# Nanobody recognition of a ferredoxin family protein

The target was a ferredoxin family protein from Eubacteriales.

Target sequence: MNKVDIVSKYCKGCGYCINFCPKKLLKMGNERNMKGHFFPYIEQVEKCIGCQNCVTICPEGAIEFYKEAQDNG

Starting nanobody, numbered sequentially along the chain: QVQLVESGGGLVQAGASLRLSCAASGSIADYEHPVMGWYRQAPGKQRELVAAIMIDSGRTNYADSVKGRFTISRDRAKNMVYLQMNSLKPEDTAVYYCNFLGIPYGPMYESWGQGTQVTVSS

The predicted pose of the binder on its target:
Amino acid sequence: MNKVDIVSKYCKGCGYCINFCPKKLLKMGNERNMKGHFFPYIEQVEKCIGCQNCVTICPEGAIEFYKEAQDNG
Amino acid sequence: QVQLVESGGGLVQAGASLRLSCAASGSIADYEHPVMGWYRQAPGKQRELVAAIMIDSGRTNYADSVKGRFTISRDRAKNMVYLQMNSLKPEDTAVYYCNFLGIPYGPMYESWGQGTQVTVSS
């Protein structure tokens, strides 16, 4: 299962990750981090295709991607 | 503020190649982490990303429909971005728009060119 984590303290709210998600899963949130910046959240992460565009495009390194193993089932 | 002027569009037959150019001018240096790219819009369809390039690193991003056929590149000294379009198909017919993204003191800045028509006949 793909997981996408936003490390909100690093985010400066630029919106690049939102712009480059091909599944449009990232949205700008309404919360501010300690430095006053809005930061995104991810919806419907099960639809994530694992492309890692959001990780690559983030100028602050605020987005982490994990591919968690799923049990054979 | 950044102005974008596209060129290189035209009418070609399927299988042909075209090279689009985008010249950026204005206060480009005021923006951090610039990303330039190409979007396209066919009649009755939504504008879609074709290719983007992070200007500082040269890292690229492509739509699945153009991978292996299109190549985006940049010339940082000239503030130019190019789209080499090979093996063109009729479904590539669209207006192609240059796009600039940058981070000023505040929110993300976005600018668009006026577009250049690409028509691919069968």
């Amino acid at each position: 299962m793909n997981k996408v984590d936003i490390v909100s303290k690093y985010c400066k709210g630029c919106g690049y990750c939102i712009n480059f998600c091909p599944k449009k899963l990232l949205k700008m949130g309404n919360e501010r981090n300690m430095k006053g910046h809005f930061f995104p959240y991810i919806e419907q992460v099960e639809k994530c295709i694992g492309c890692q565009n959001c990780v690559t495009i983030c100028p602050e390194g605020a987005i982490e991607f994990y591919k968690e193993a799923q049990d054979n089932g | 503020q950044v102005q974008l002027v596209e060129s290189g569009g035209g009418l070609v037959q399927a299988g042909a190649s075209l090279r689009l150019s985008c010249a950026a001018s204005g206060s480009i240096a005021d923006y951090e982490h610039p990303v330039m790219g190409w979007y396209r819009q066919a009649p009755g369809k939504q504008r879609e990303l074709v290719a983007a390039i992070m200007i500082d690193s040269g890292r690229t991003n492509y739509a699945d429909s153009v991978k292996g056929r299109f190549t985006i590149s940049r010339d940082r000294a000239k503030n130019m971005v190019y789209l080499q379009m090979n093996s063109l198909k009729p479904e590539d017919t669209a207006v192609y728009y240059c796009n600039f993204l940058g981070i000023p003191y505040g929110p993300m800045y976005e600018s668009w060119g006026q577009g250049t028509q690409v028509t691919v006949s069968s």

All structures and binding effects described here were computed by prediction, not measured in the laboratory.

## 1. Mutant N61R/I103F

With N61R and I103F, the binder was predicted to grip the target worse. In the starting design, Asn61 of CDR2 only grazed target Asn53, while Ile103 of CDR3 lay against target Cys14 and Tyr16. Both replacements added bulk and may have crowded the interface, but the mutant could not be placed reliably on the target. The starting design remained the template, the best design so far and the parent of the next mutant.

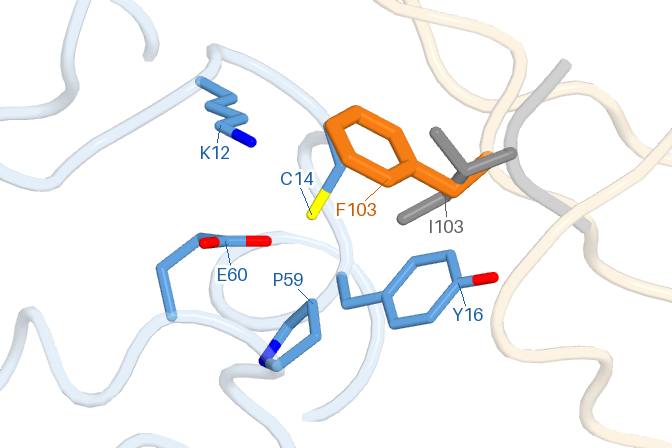
I103F near target Cys14, Tyr16 and Pro59, with the old side chain in gray, the new one in orange and target residues in blue. Dashes in these pictures mark polar contacts in a single prediction; the description keeps to bonds found in a majority of the models.

## 2. Mutant L101V/I103V

For binding to the target, L101V with I103V was predicted to be harmful. Leu101 in CDR3 had rested on the target's helical Tyr16 and Phe20, with its backbone hydrogen-bonded to Tyr16. Valine is shorter than either original residue and might have left these aromatic rings less well covered, although no dependable complex emerged to show this. The template was retained.

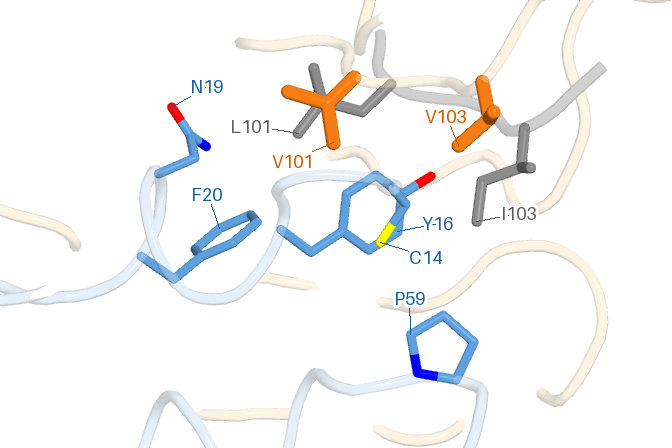
L101V and I103V beside target Cys14, Tyr16 and Phe20.

## 3. Mutant N61P/M108Y

Given N61P and M108Y, the binder was expected to bind the target far better. Met108 in CDR3 had touched only target Tyr16. Tyr108 lay along target Gly15, Tyr16 and Asn19, hydrogen-bonded to Asn19, and formed a backbone-to-backbone hydrogen bond with Cys14. A flat ring with a polar tip seemed well suited to this junction of loop and helix.

In CDR2, Pro61 settled against target Thr56, replacing the marginal contact of Asn61, while binder Val35 lost touch with target Phe20. The gain could not be divided between the mutations, and both entered the template.

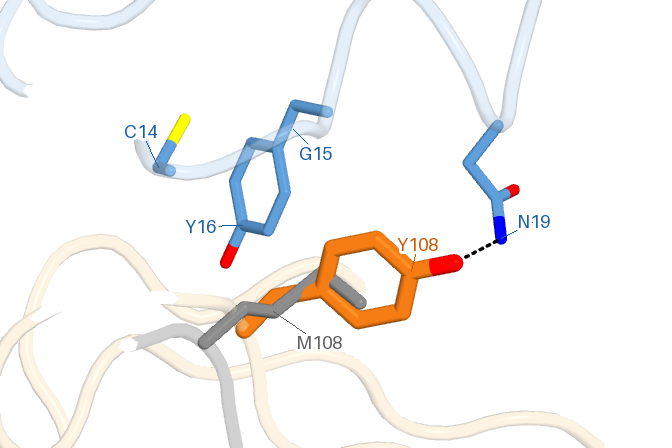
M108Y alongside target Cys14, Gly15, Tyr16 and Asn19.

## 4. Mutant L101M/G102D

Put simply, L101M and G102D made the modelled binder stick far less tightly. Both original CDR3 residues had hydrogen-bonded to target Tyr16 through their backbones. Methionine traded leucine's branched shape for a flexible chain, and aspartate introduced a charge beside an aromatic surface. Either could have unsettled the loop, but the mutant's binding geometry was uncertain. Neither mutation was kept.

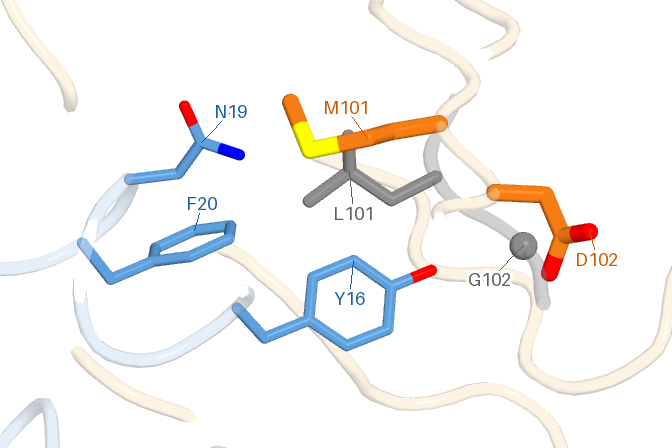
L101M and G102D near target Tyr16, Asn19 and Phe20.

## 5. Mutant S57V/P104R

The affinity predicted for S57V with P104R was an improvement over the template. Neither position 57 in CDR2 nor position 104 in CDR3 held a consistent contact with the target, before or after mutation. The contacts therefore offered no explanation, though an indirect effect on loop shape or overall charge was possible. Both mutations were carried forward.

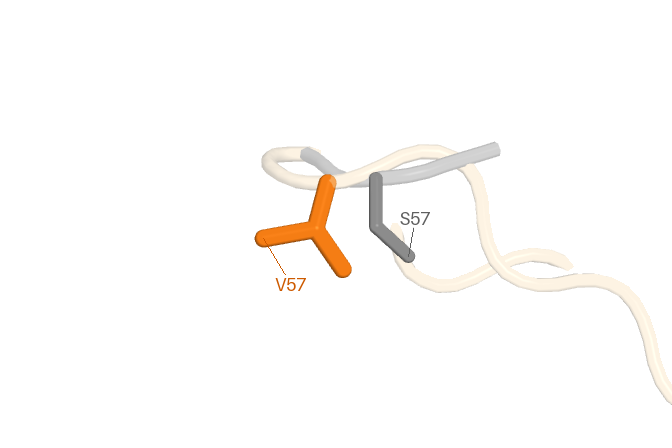
S57V, with no target residue close enough to be drawn.

## 6. Mutant I103T/Y105D

With I103T and Y105D, the binder was predicted to grip the target about as well as before. Thr103 preserved isoleucine's packing against target Cys14 and Tyr16, suggesting that this CDR3 site could accept a hydroxyl group. Position 105 made no lasting contact as either tyrosine or aspartate. The template stayed as it was.

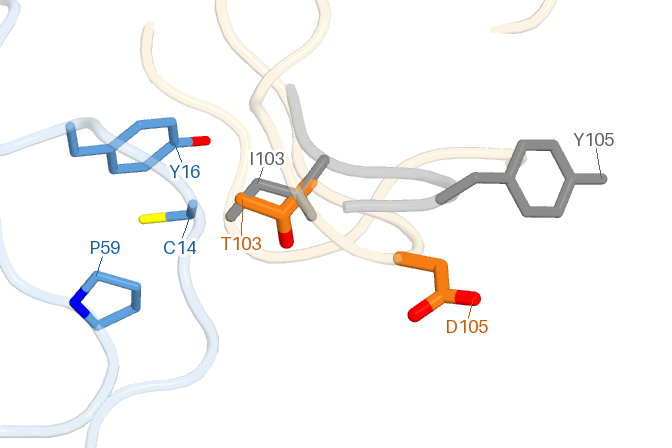
I103T and Y105D, shown with target Cys14, Tyr16 and Pro59.

## 7. Mutant V35I/R59K

For predicted binding, V35I with R59K was inconsequential. In CDR1, the longer Ile35 reached target Phe20 in addition to Tyr16 and Ile57. In CDR2, Lys59 still leaned on target Thr56 but lacked arginine's hydrogen bonding to the backbone of Thr56 and Cys58.

Elsewhere, binder Met54 gained contact with target Thr56 as Pro61 lost it, and binder Glu110 lost a hydrogen bond to target Asn19. Gains and losses may have cancelled, and the mutant was not adopted.

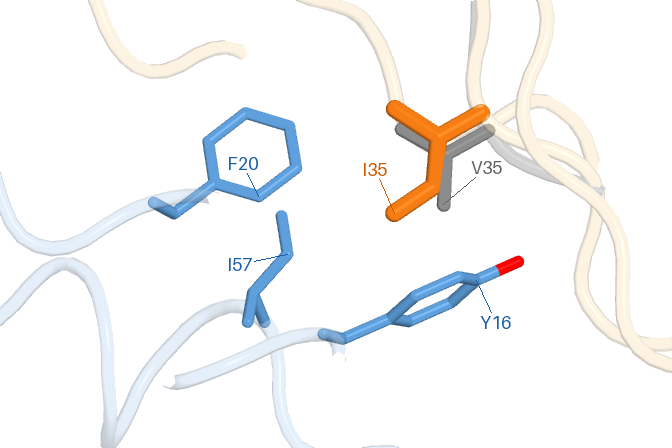
V35I beside target Tyr16, Phe20 and Ile57.

## 8. Mutant Y108H/E110L

Given Y108H and E110L, the binder was expected to bind far worse. His108 maintained the backbone pairing with target Cys14 and contacted Cys14, Gly15 and Tyr16, but the smaller ring no longer reached Asn19. Leu110 could not replace glutamate's hydrogen bond to that same target residue and made no stable contact. Depriving the Asn19 amide of both CDR3 partners was a plausible cause of the decline. The template was retained.

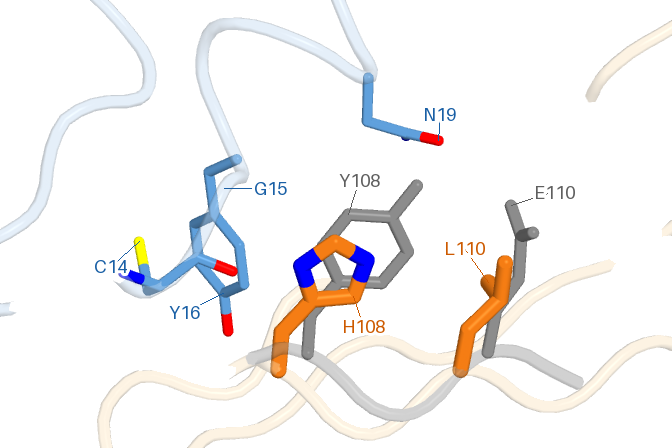
Y108H and E110L, shown with target Cys14, Gly15, Tyr16 and Asn19.

## 9. Mutant R59G/L101R

In short, R59G and L101R left the modelled binder sticking far less tightly. Glycine removed the CDR2 side chain that had bonded to the target backbone at Thr56 and Cys58. Arginine put a charge where Leu101 had covered target Tyr16 and Phe20. No credible arrangement of the complex was found, so either change could have been responsible, and both were discarded.

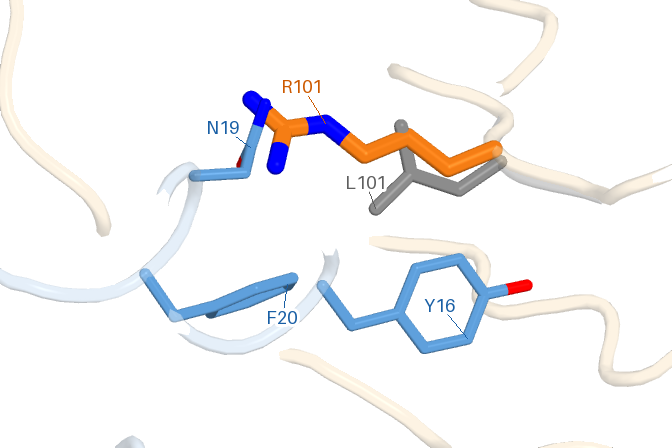
L101R near target Tyr16, Asn19 and Phe20, with the mutant laid onto the earlier design's pose.

## 10. Mutant T60I/I103T

For T60I with I103T, predicted affinity rose above that of the template. Ile60 in CDR2 just brushed target Thr56, whereas Thr60 had made no regular contact, and Thr103 again lay against target Cys14 and Tyr16. Larger changes appeared elsewhere. Binder Val35 regained target Phe20, Pro61 shifted from target Thr56 to Asn53, and framework Tyr62 met target Cys51, while Glu110 lost its bond to target Asn19.

Because I103T had been part of a neutral pair in mutant 6, a reseating of CDR2 by Ile60 was a reasonable inference, though unproven. This mutant became the template.

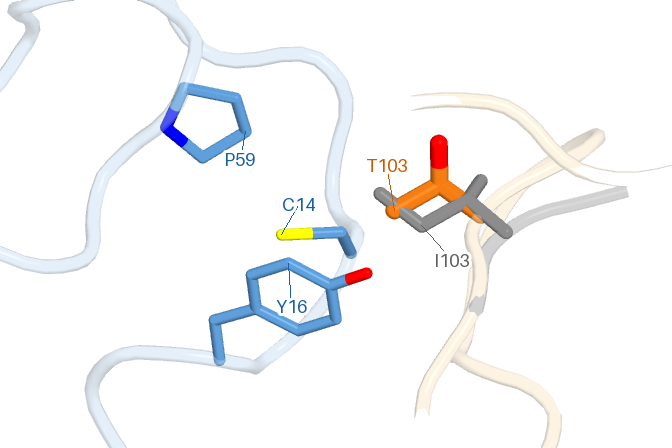
I103T beside target Cys14, Tyr16 and Pro59.

## 11. Mutant R59S/G106N

With R59S and G106N, the binder was predicted to grip the target worse. Ser59 scarcely reached target Thr56 and lost arginine's hydrogen bonding to the target backbone. In CDR3, Asn106 pressed against target Gly13, where glycine had only skimmed Lys12, Gly13 and Cys14. That closer contact apparently did not make up for the loss of a long side chain at 59, or of flexibility at 106. The template was unchanged.

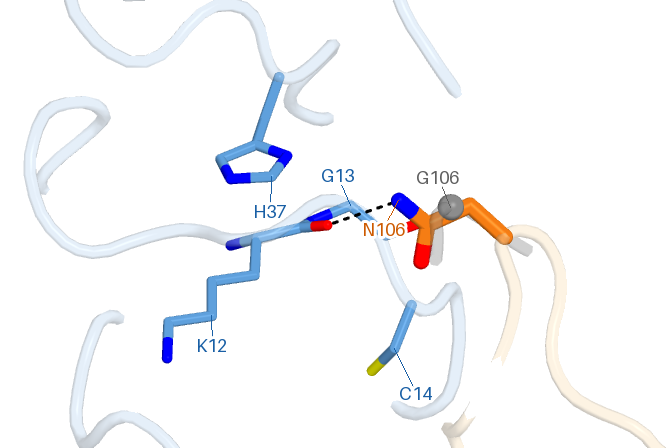
G106N near target Lys12, Gly13, Cys14 and His37.

## 12. Mutant P61N/G102P

For binding to the target, P61N with G102P was computed to be very harmful. By this stage, binder Pro61 nestled among target Phe20, Asn53 and Ile57, a largely nonpolar site that probably suited its ring better than asparagine's amide. Gly102 now touched target Tyr16 only lightly, but proline there would restrict the CDR3 backbone and remove its amide hydrogen. The mutant had no well-defined position on the target and was set aside.

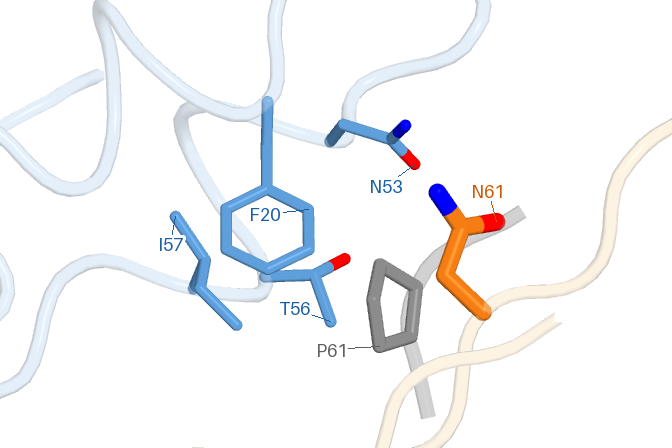
P61N among target Phe20, Asn53, Thr56 and Ile57, with the mutant laid onto the earlier design's pose.

## 13. Mutant A52E/G106Q

Given A52E and G106Q, the binder was expected to bind far worse. Ala52 in CDR2 had sat against target Phe20, where a larger, charged glutamate would probably be hard to accommodate. Glutamine also added bulk in CDR3, where binder Gly106 had brushed the target loop at Lys12, Gly13 and Cys14. Without a reliable complex, the two effects could not be distinguished. The template was retained.

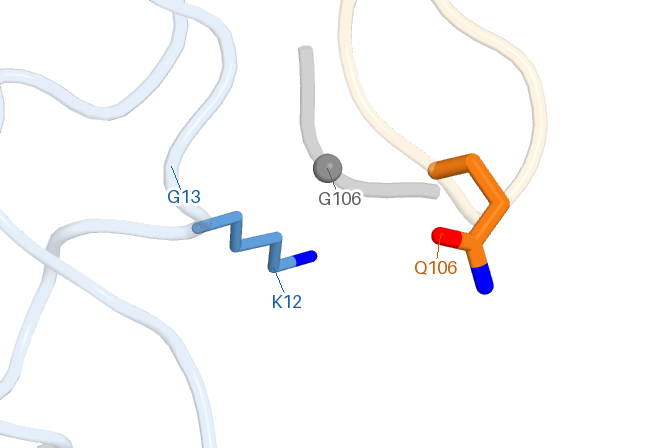
G106Q near target Lys12 and Gly13, with the mutant laid onto the earlier design's pose.

## 14. Mutant L101E/P107N

Put simply, L101E and P107N were predicted to make the binder stick far less tightly. Glutamate replaced the leucine on target Tyr16 and Phe20 with a carboxylate, which is costly to shield from water. Pro107 had only grazed target Gly13 and Cys14, but may have helped to shape CDR3. The mutant could not be positioned with confidence and was not kept.

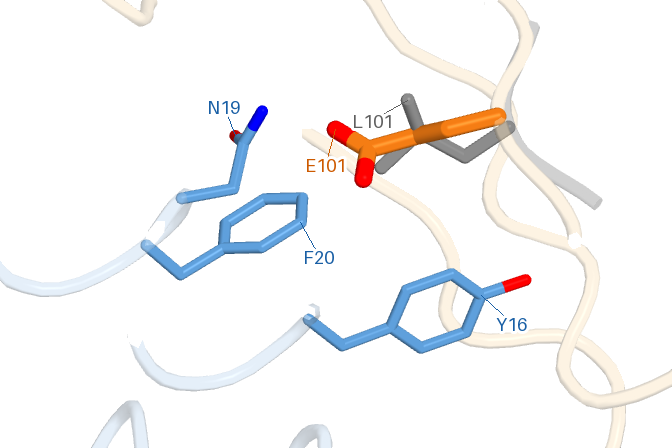
L101E near target Tyr16, Asn19 and Phe20, with the mutant laid onto the earlier design's pose.

## 15. Mutant P34L/L101R

With P34L and L101R, predicted affinity fell far below that of the template. Pro34 in CDR1 had made only a faint contact with target Tyr16, whereas Leu101 had been central to the aromatic patch. As in mutant 9, a binder carrying Arg101 yielded no trustworthy complex. The recurrence pointed toward that mutation, although P34L may also have contributed. The template stood.

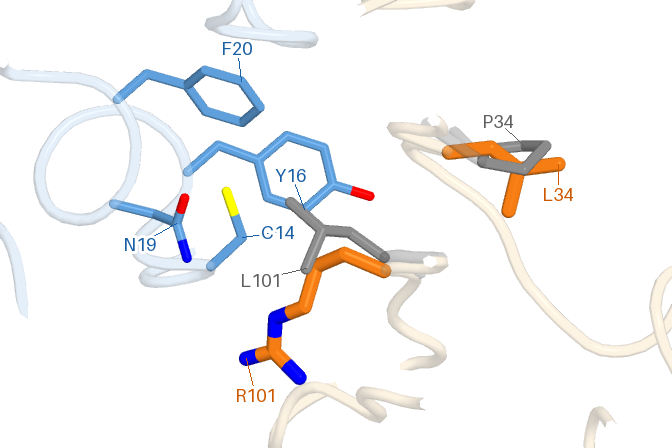
L101R and P34L near target Cys14, Tyr16, Asn19 and Phe20, with the mutant laid onto the earlier design's pose.

## 16. Mutant G102M/T103Y

With G102M and T103Y, the modelled binder gripped the target worse. Met102 formed a backbone hydrogen bond to target Tyr16. Tyr103 kept threonine's contacts with target Cys14 and Tyr16, extended to Lys12 and Pro59, and hydrogen-bonded to Glu60. Binder Tyr105 also reached target His37. These added contacts did not explain the decline; strain from fitting larger residues into CDR3 was one possibility. Neither mutation was adopted.

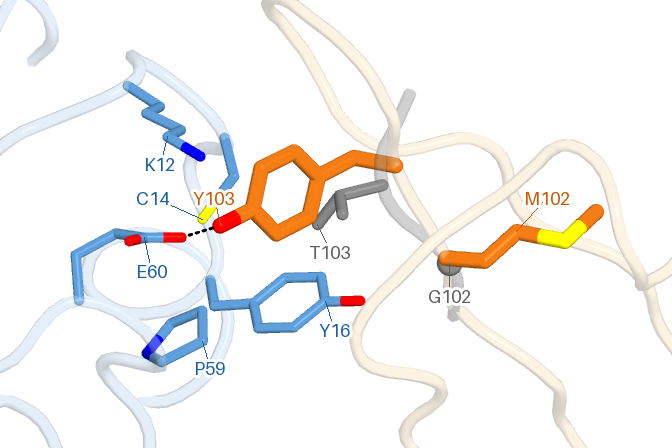
T103Y and G102M, shown with target Lys12, Cys14, Tyr16, Pro59 and Glu60.

## 17. Mutant M54W/R59Y

For predicted binding, M54W with R59Y was very harmful. In CDR2, flexible Met54 had fitted against target Ile57 and Pro59, and binder Arg59 had bonded to the target backbone at Thr56 and Cys58. Rigid aromatic rings may have fitted poorly at this end of the helix, but the mutant's placement was too uncertain to tell. The template was retained.

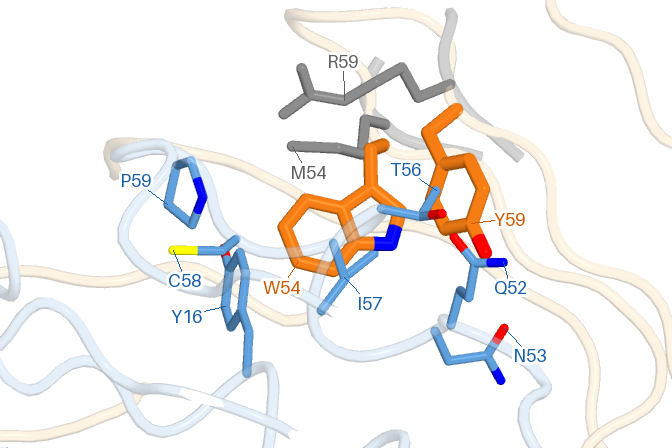
M54W and R59Y near target Thr56, Ile57, Cys58 and Pro59, with the mutant laid onto the earlier design's pose.

## The resulting design and the target's preferences

The best design was mutant 10, which had accumulated S57V, T60I, N61P, I103T, P104R and M108Y. It was predicted to bind far better than the starting nanobody, with a confidently modelled interface.

Final sequence: QVQLVESGGGLVQAGASLRLSCAASGSIADYEHPVMGWYRQAPGKQRELVAAIMIDVGRIPYADSVKGRFTISRDRAKNMVYLQMNSLKPEDTAVYYCNFLGTRYGPYYESWGQGTQVTVSS

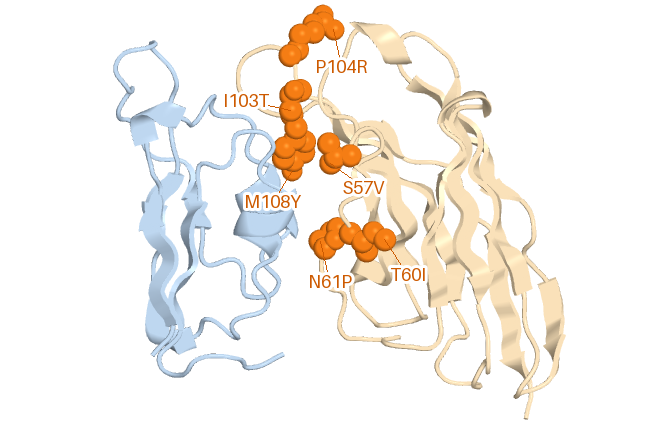
The whole final complex, with the target in pale blue, the binder in pale orange and side chains that differ from the start as orange spheres.

The predictions favored nonpolar cover for target Tyr16, Phe20 and Ile57, supplied by binder Val35, Leu49, Ala52, Met54, Pro61 and Leu101. Around this core, the backbones of binder His33 and Leu101 hydrogen-bonded to target Tyr16, and that of Tyr62 to target Asn53. Target Asn19 appeared to want polar partners and found them in binder Tyr39 and Tyr108, the latter also pairing with the Cys14 backbone. A long, basic side chain suited binder position 59 beside target Thr56, and isoleucine or threonine suited position 103.

Because mutations came in pairs, the warnings were tentative. The predictions disfavored every mutant that replaced binder Leu101, Gly102 or Gly106, as well as those with a charge at 52, an aromatic ring at 54, 59 or 103, or a very short residue at 59. They favored a close fit on the target's aromatic patch, with polar partners for Asn19, over simply enlarging the interface.